Q: The target is a cyclic nucleotide-binding domain-containing protein from Fodinibius sp., possibly one domain of it. Target sequence: METTIERVIFLQGIELFEDISSEQLAHLAGITKSFSADAGQSLFKEGDRSQSMFILINGNVHLLRDGELRKELTESVAIGVWGFFDGEERLMSATCKEESHFLVIDRIDFYDLLEDRVQLSQGLLKYFVKRIRKLTELSDAVV
Starting binder, the first baseline: QRAADDDDFDDDEDLDEEEWYFLKRVVLRFAKHVLRRFPGSGNSPEFQELLRLMVELVELLARLEAAEERRRRRKR

Computed backbone of the complex, before any changes:
């Protein structure tokens, strides 16, 4: 992805950003960095401090917790979201199973961007509300 | 609808106790950060929307915690 427009179009497909306008996504795209990892490369390990979020363009990433595979991810997904927002420890390990390509957002740059852009914060809060509501509905249905 | 963001927030699986603690902590800390940076100049529409989202978030987290407690009691 070589242009800001291409990055905006890609970011529009990421669920974490679904309630963020194209105008605000252009600013978010402006702080992304390209990154590629080889097969077998570790992105981060459980317990590491969260300093960035990885947005998988294509490849194959395994998320592990306590040595157990929890998810296999192949495209268009944000990785390392949980600890990213509070800067605490990674919940899971992430390892590439094949050559993989990402956009990376550094936590420092992200929070610098938020200071002037309340609409970004509103969009992310709206997403969290919708996500928690869905989890609550699934829990109630099981009962 | 395609579920594109399917990493740390997995809506297809039950959360264990550690995952639930992480989710609650992360969301609440982010919400507090947002509220502190938007000082609330009274009646602005932007502030009212943030306040509404915060209230809804707190209510939803309380309901989710209650649902998790019921599930844990059945599992023993």
Every structure and binding effect discussed here is computed; none of these binders has been made or tested. The first step makes two replacements, L23V in the binder's first helix and L57M in its second. Are they harmful or helpful to the complex with the target?

A: Neither; the pair is predicted to be roughly neutral, so the baseline stays as it is. L23 lies against the target's W82 and I132, and the shorter V23 keeps only W82. L57 rests on the target's V129, and M57 does the same. Both replacements swap one greasy side chain for another, which probably explains why so little changes.

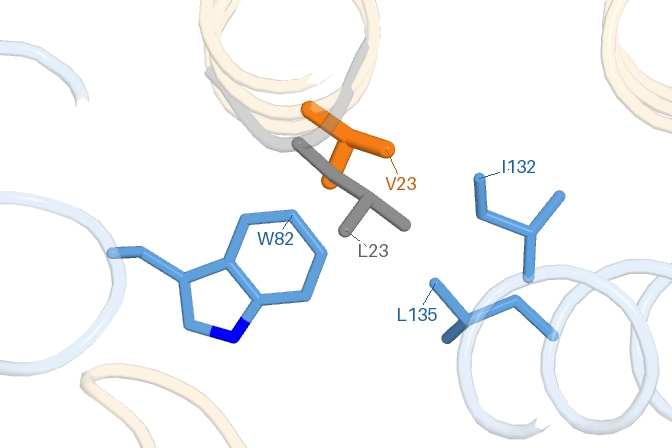
Close-up of L23V with the target's W82, I132 and L135; the old side chain is gray, the new one orange and the target's residues blue. Here and below, any dashes link polar atoms that lie close in one sampled model; a bond that most other predictions lack is treated as absent in the text.

Q: Quick q: do A4S, in the loop at the binder's start, and F22R, early in helix 1, make the binder bind the target better?

A: Yes, predicted binding goes up, and both replacements join the baseline. Residue 4 only grazes the target as either A or S. The larger change in contacts is at position 22. F22 sits on the target's W82 and L91; R22 keeps W82, gives up L91, and adds a salt bridge to D86 and a hydrogen bond to the backbone of E89. A positive charge plausibly suits this acidic patch, even though the binder's R29 loses its own salt bridge to D86. The two replacements are never tried apart, so the credit stays shared.

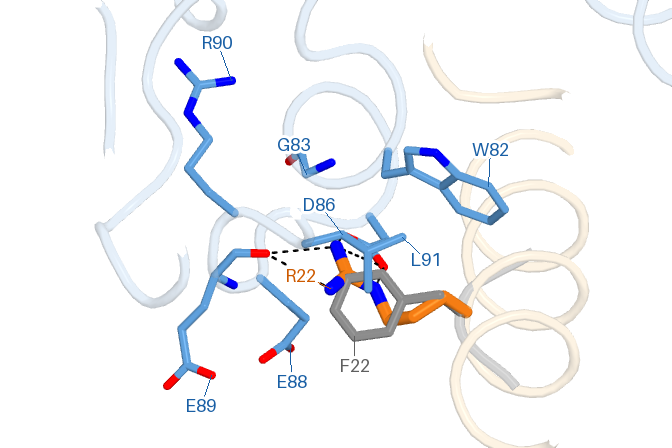
Close-up of F22R beside the target's W82, G83, D86, E88, E89, R90 and L91.

Q: Does V27W, in the middle of helix 1, make this binder a weaker binder of the target?

A: Yes, weaker by prediction, so V27 stays. V27 fits against the target's F128 and I132. W27 touches those two and also R131 and L135, so its own contacts grow. Elsewhere, the binder's D8 loses its side-chain hydrogen bonds to W82, and F9 slips off R131. One possible reading is that the bulky ring fits only by disturbing the neighboring loop.

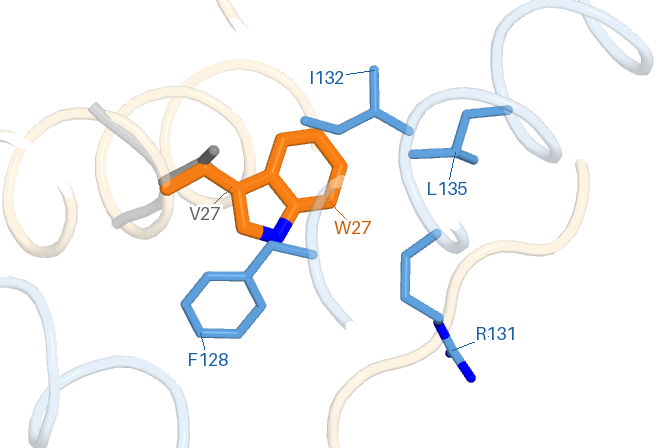
Close-up of V27W with the target's F128, R131, I132 and L135.

Q: Any binding penalty from F38Y, in the loop that follows helix 1?

A: None, and no bonus either, according to the prediction; F38 remains in the baseline. F38 rests on the target's V118, and so does Y38. The added hydroxyl finds no recorded partner on the target. The binder's L53 loses its contacts with L125 and V129 in this model, yet the overall result barely moves.

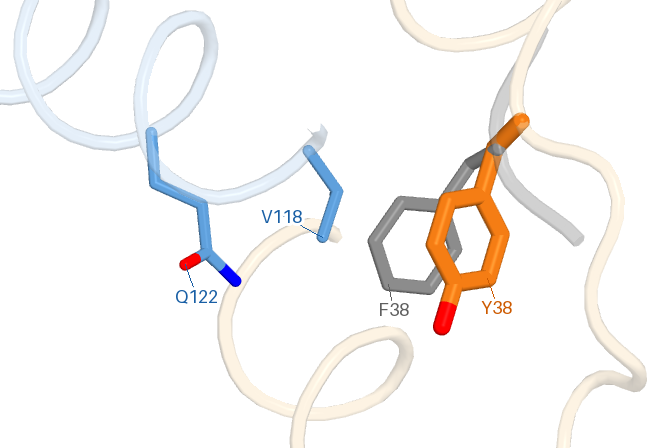
Close-up of F38Y near the target's V118 and Q122.

Q: Is D6N, in the acidic loop near the binder's start, harmful or helpful to the complex with the target?

A: Neither; it is predicted to be roughly neutral, and D6 is kept. D6 sits near the target's E15, a clash of like charges, but its side chain also hydrogen-bonds to Y127. N6 removes the negative charge and rests against E15, while the bond to Y127 goes. The relief and the loss may offset each other.

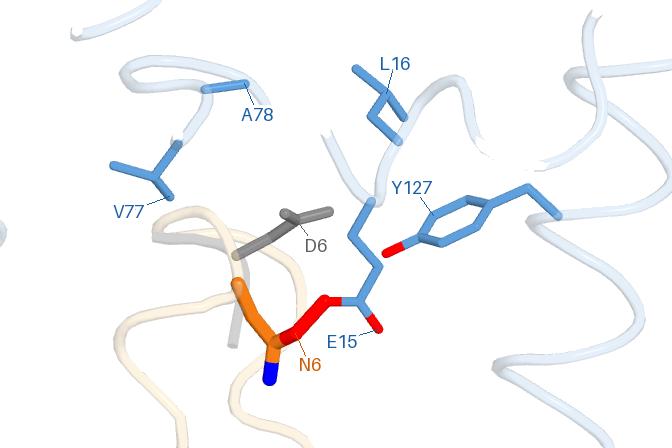
Close-up of D6N among the target's E15, L16, V77, A78 and Y127.

Q: Quick q: does L60A, on helix 2, make the binder bind the target better?

A: Yes, predicted binding goes up, and A60 enters the baseline. L60 reaches the target's I132, R133 and T136, whereas the much smaller A60 keeps only I132. The gains lie further along the helix, where the backbone of the binder's A67 and the side chain of its E68 both hydrogen-bond to S139. Perhaps the smaller side chain lets the helix settle better, though the contacts alone don't prove it.

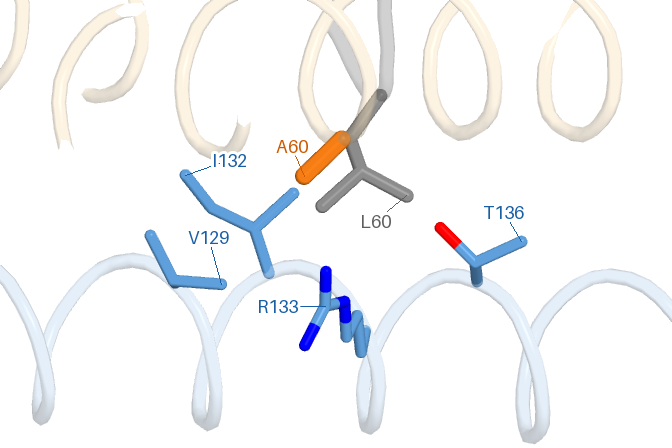
Close-up of L60A facing the target's V129, I132, R133 and T136.

Q: Does R2K, near the binder's free front end, make this binder a weaker binder of the target?

A: No, predicted binding is unchanged, and R2 stays. Neither R2 nor K2 holds a lasting contact with the target, and both carry a positive charge. With no partner to gain or lose, a flat result is unsurprising.

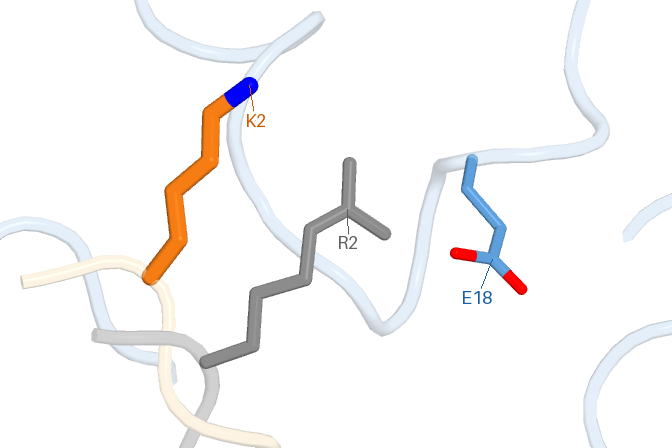
Close-up of R2K, with the target's E18 drawn.

Q: F38Y comes up again, now on the baseline with A60. Any binding penalty this time?

A: None, and no bonus, the prediction says again; F38 stays. Both F38 and Y38 lie against the target's V118, as they did before L60A. The binder's D11 loses a salt bridge to K134 in this model, but the result doesn't register it. An aromatic ring seems to be enough here, with or without the hydroxyl.

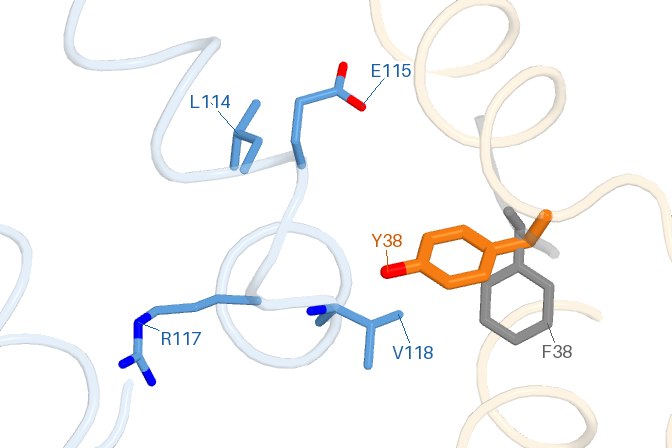
Close-up of the second F38Y with the target's L114, E115, R117 and V118.

Q: Are D5F, in the front loop, and L61F, on helix 2, harmful or helpful to the complex with the target?

A: Neither; together they are predicted to be roughly neutral, and the baseline keeps D5 and L61. D5 puts a negative charge near the target's E15. F5 removes that charge but only brushes E15 and V77. L61 and F61 both pack against I132. The new ring at position 5 gains little to hold, which fits a flat result, though the two effects can't be separated.

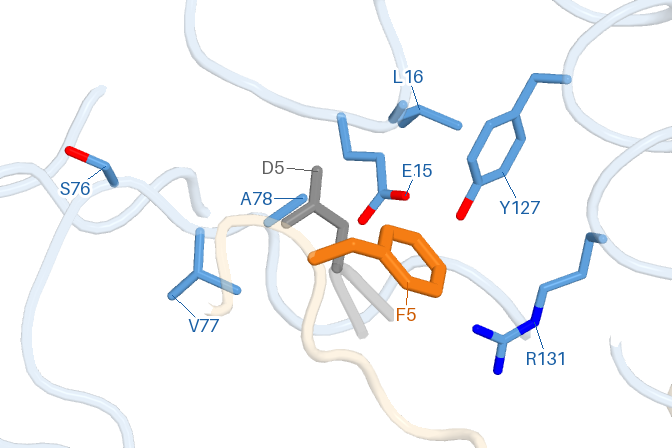
Close-up of D5F near the target's E15, L16, S76, V77, A78, Y127 and R131.

Q: Quick q: do D14L, in the loop just before helix 1, and L53I, on helix 2, make the binder bind the target better?

A: Yes, binding is predicted to go up, and both replacements are carried forward. D14 has no steady partner on the target, while L14 settles against L138, S139 and V142. I53 keeps the contacts of L53, with Q122, L125 and K126. The front loop shifts too, with the binder's D7 now hydrogen-bonding to Y127. Trading an idle charge for a greasy side chain beside L138 and V142 is a plausible source of the gain, but L53I came along with it and neither is tested alone.

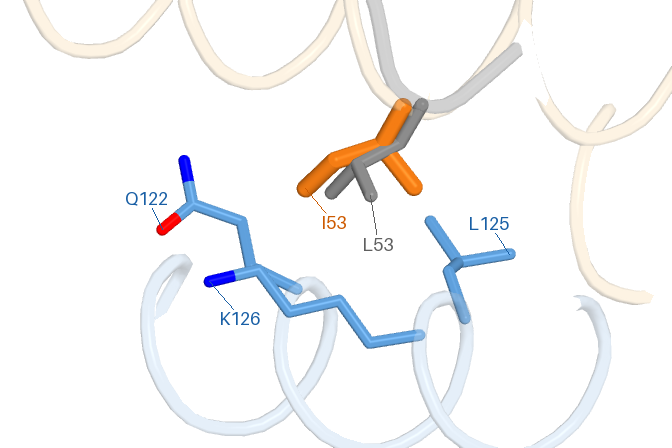
Close-up of L53I with the target's Q122, L125 and K126.

Q: Do V26I and H33F, both on helix 1, make this binder a weaker binder of the target?

A: No, predicted binding is unchanged, so V26 and H33 stay. V26 touches the target's F85, D86 and F128; I26 touches W82 and F85 instead. H33 lies on Y111, and F33 covers Y111 and L114. Meanwhile the binder's D7 loses its hydrogen bonds to K71 and Y127. Extra greasy contact at position 33 may be offset by those losses in the loop.

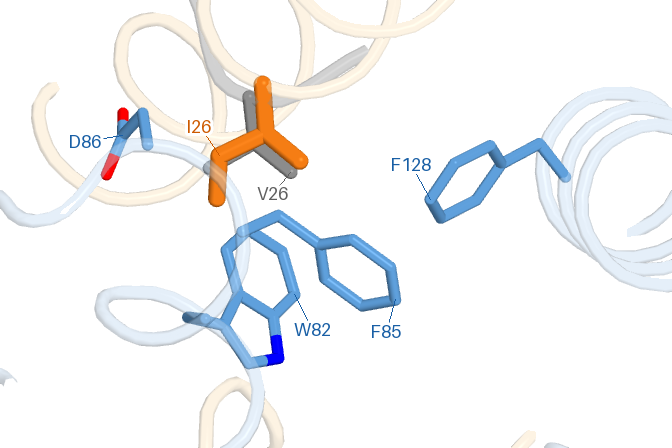
Close-up of V26I with the target's W82, F85, D86 and F128.

Q: Any binding penalty from L15Y, in the loop before helix 1, together with F30W, in the middle of that helix?

A: Yes, a large predicted penalty, and the baseline keeps L15 and F30. L15 packs on the target's L135, and Y15 loses that contact. F30 is surrounded by F85, Y111, L114, L124, L125 and F128; W30 keeps them all and adds S121 and a hydrogen bond to Y111. On paper, then, position 30 gains. The larger ring may strain a crowded pocket, but the lost L135 contact could matter as much, and the pair can't be untangled.

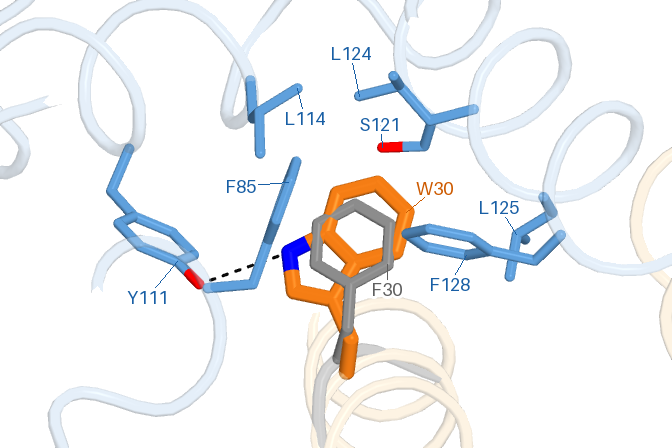
Close-up of F30W amid the target's F85, Y111, L114, S121, L124, L125 and F128.

Q: D6N returns, on the baseline that now has L14 and I53. Is it harmful or helpful to the complex with the target?

A: Neither; the prediction is again roughly neutral, and D6 stays. Here D6 has only the unfavorable closeness to the target's E15. N6 drops the charge but merely grazes I14, E15, K71, V77 and A78. Easing one repulsion without gaining a firm contact may simply be too small a change to show.

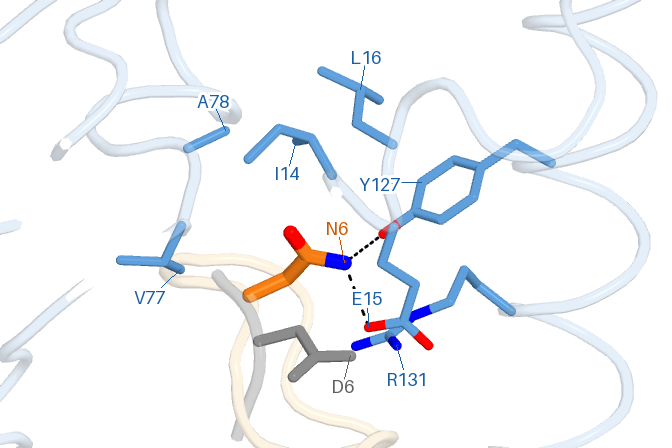
Close-up of the second D6N with the target's I14, E15, L16, V77, A78, Y127 and R131.

Q: Quick q: does D5T, in the same front loop, make the binder bind the target better?

A: No, predicted binding stays about the same, and D5 is kept. D5 has no steady contact in this baseline, and T5 only skims the target's V77 and A78. The binder's D8 loses its backbone pairing with A78, and R25 moves off D86. Those shifts leave no clear mark on the outcome.

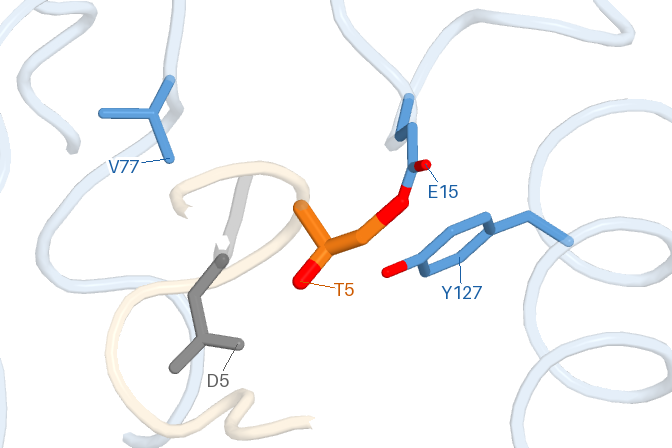
Close-up of D5T with the target's E15, V77 and Y127, the old binder laid onto the new pose.

Q: Do R2K, at the front end, and E46D, near the start of helix 2, make this binder a weaker binder of the target?

A: No, binding is predicted to be unchanged, and R2 and E46 remain. Position 2 has no steady contact as R or K. E46 lies against the target's V118, and its backbone hydrogen-bonds to Q122; D46 keeps both. The backbone bond doesn't depend directly on the side chain, so a shorter acid probably disturbs little.

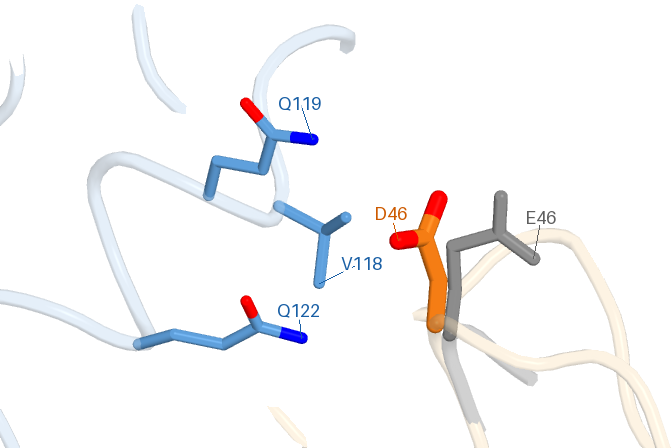
Close-up of E46D, tried with R2K, beside the target's V118, Q119 and Q122.

Q: And E46D by itself: any binding penalty?

A: None, and no bonus either, by prediction; E46 stays. D46 again keeps V118 and the backbone bond to Q122, and this time its side chain also hydrogen-bonds to the target's Q119. Against that, the binder's R52 comes near K126, two positive charges together, and R25 loses its contact with D86. Small gains and losses may cancel.

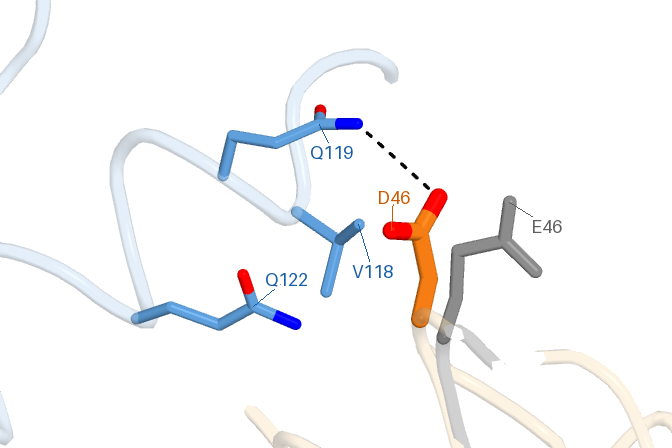
Close-up of E46D alone with the target's V118, Q119 and Q122.

Q: Are D5E, in the front loop, and L64F, on helix 2, harmful or helpful to the complex with the target?

A: Neither; the two are predicted to be roughly neutral together, and D5 and L64 stay. E5 brings its negative charge near the target's E15. L64 packs on I132, L135 and T136, while F64 keeps L135 and T136 but leaves I132. The binder's E13 also loses its salt bridge to R70. The contacts suggest a slight loss, yet the prediction shows no clear one.

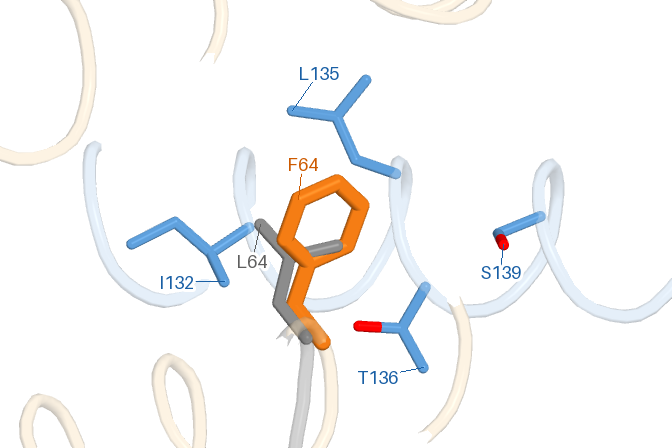
Close-up of L64F with the target's I132, L135, T136 and S139.

Q: Which design ends up best, then?

A: The one reached with D14L and L53I, which also carries A4S, F22R and L60A. It is predicted to bind far better than the starting design. Final sequence: QRASDDDDFDDDELLDEEEWYRLKRVVLRFAKHVLRRFPGSGNSPEFQELLRIMVELVEALARLEAAEERRRRRKR

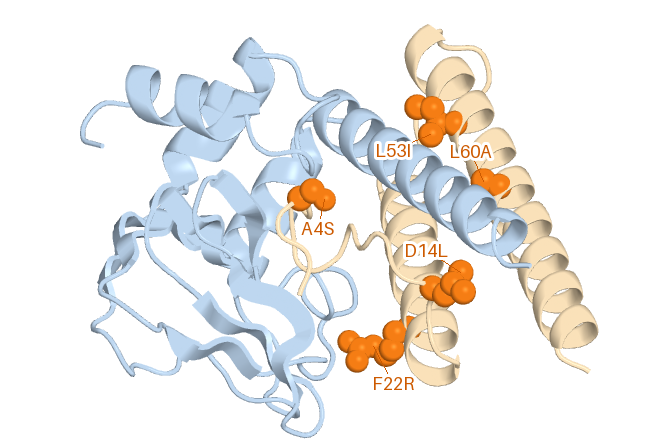
The whole final complex, target pale blue and binder pale orange, with the side chains that differ from the start as orange spheres.

Q: What does this target want from a binder?

A: The predictions favor two helices that lay greasy side chains on the target and ring them with matched charges. On helix 1, F30 fills the pocket formed by F85, Y111, L114, L124, L125 and F128, with V26 and V27 alongside. V27 should stay small, since W there is predicted to be worse. W at position 30 is a risk, though its poor result is shared with L15Y.

On helix 2, position 53 wants a branched greasy side chain, L or I, while L57, L61 and L64 cover V129, I132 and L135. Position 60 favors small A over L. Before helix 1, a greasy L14 beside L138 and V142 looks better than an acid, with the doubt that L53I arrived with it.

Charge should follow the target's surface. R22, R25 and R29 suit the acidic stretch around D86 and E88, although R22's gain is shared with A4S. Binder acids at E13, D16, E18 and E19 answer R65 and R70; E49 and E56 answer K126 and R133; and R37 answers E115.

Other places are forgiving. Position 38 takes F or Y, position 46 takes E or D, and changes at positions 2, 5 and 6 hardly register. What to avoid is bulk where the fit is already close, and giving up a greasy contact such as L15 on L135 without something to replace it.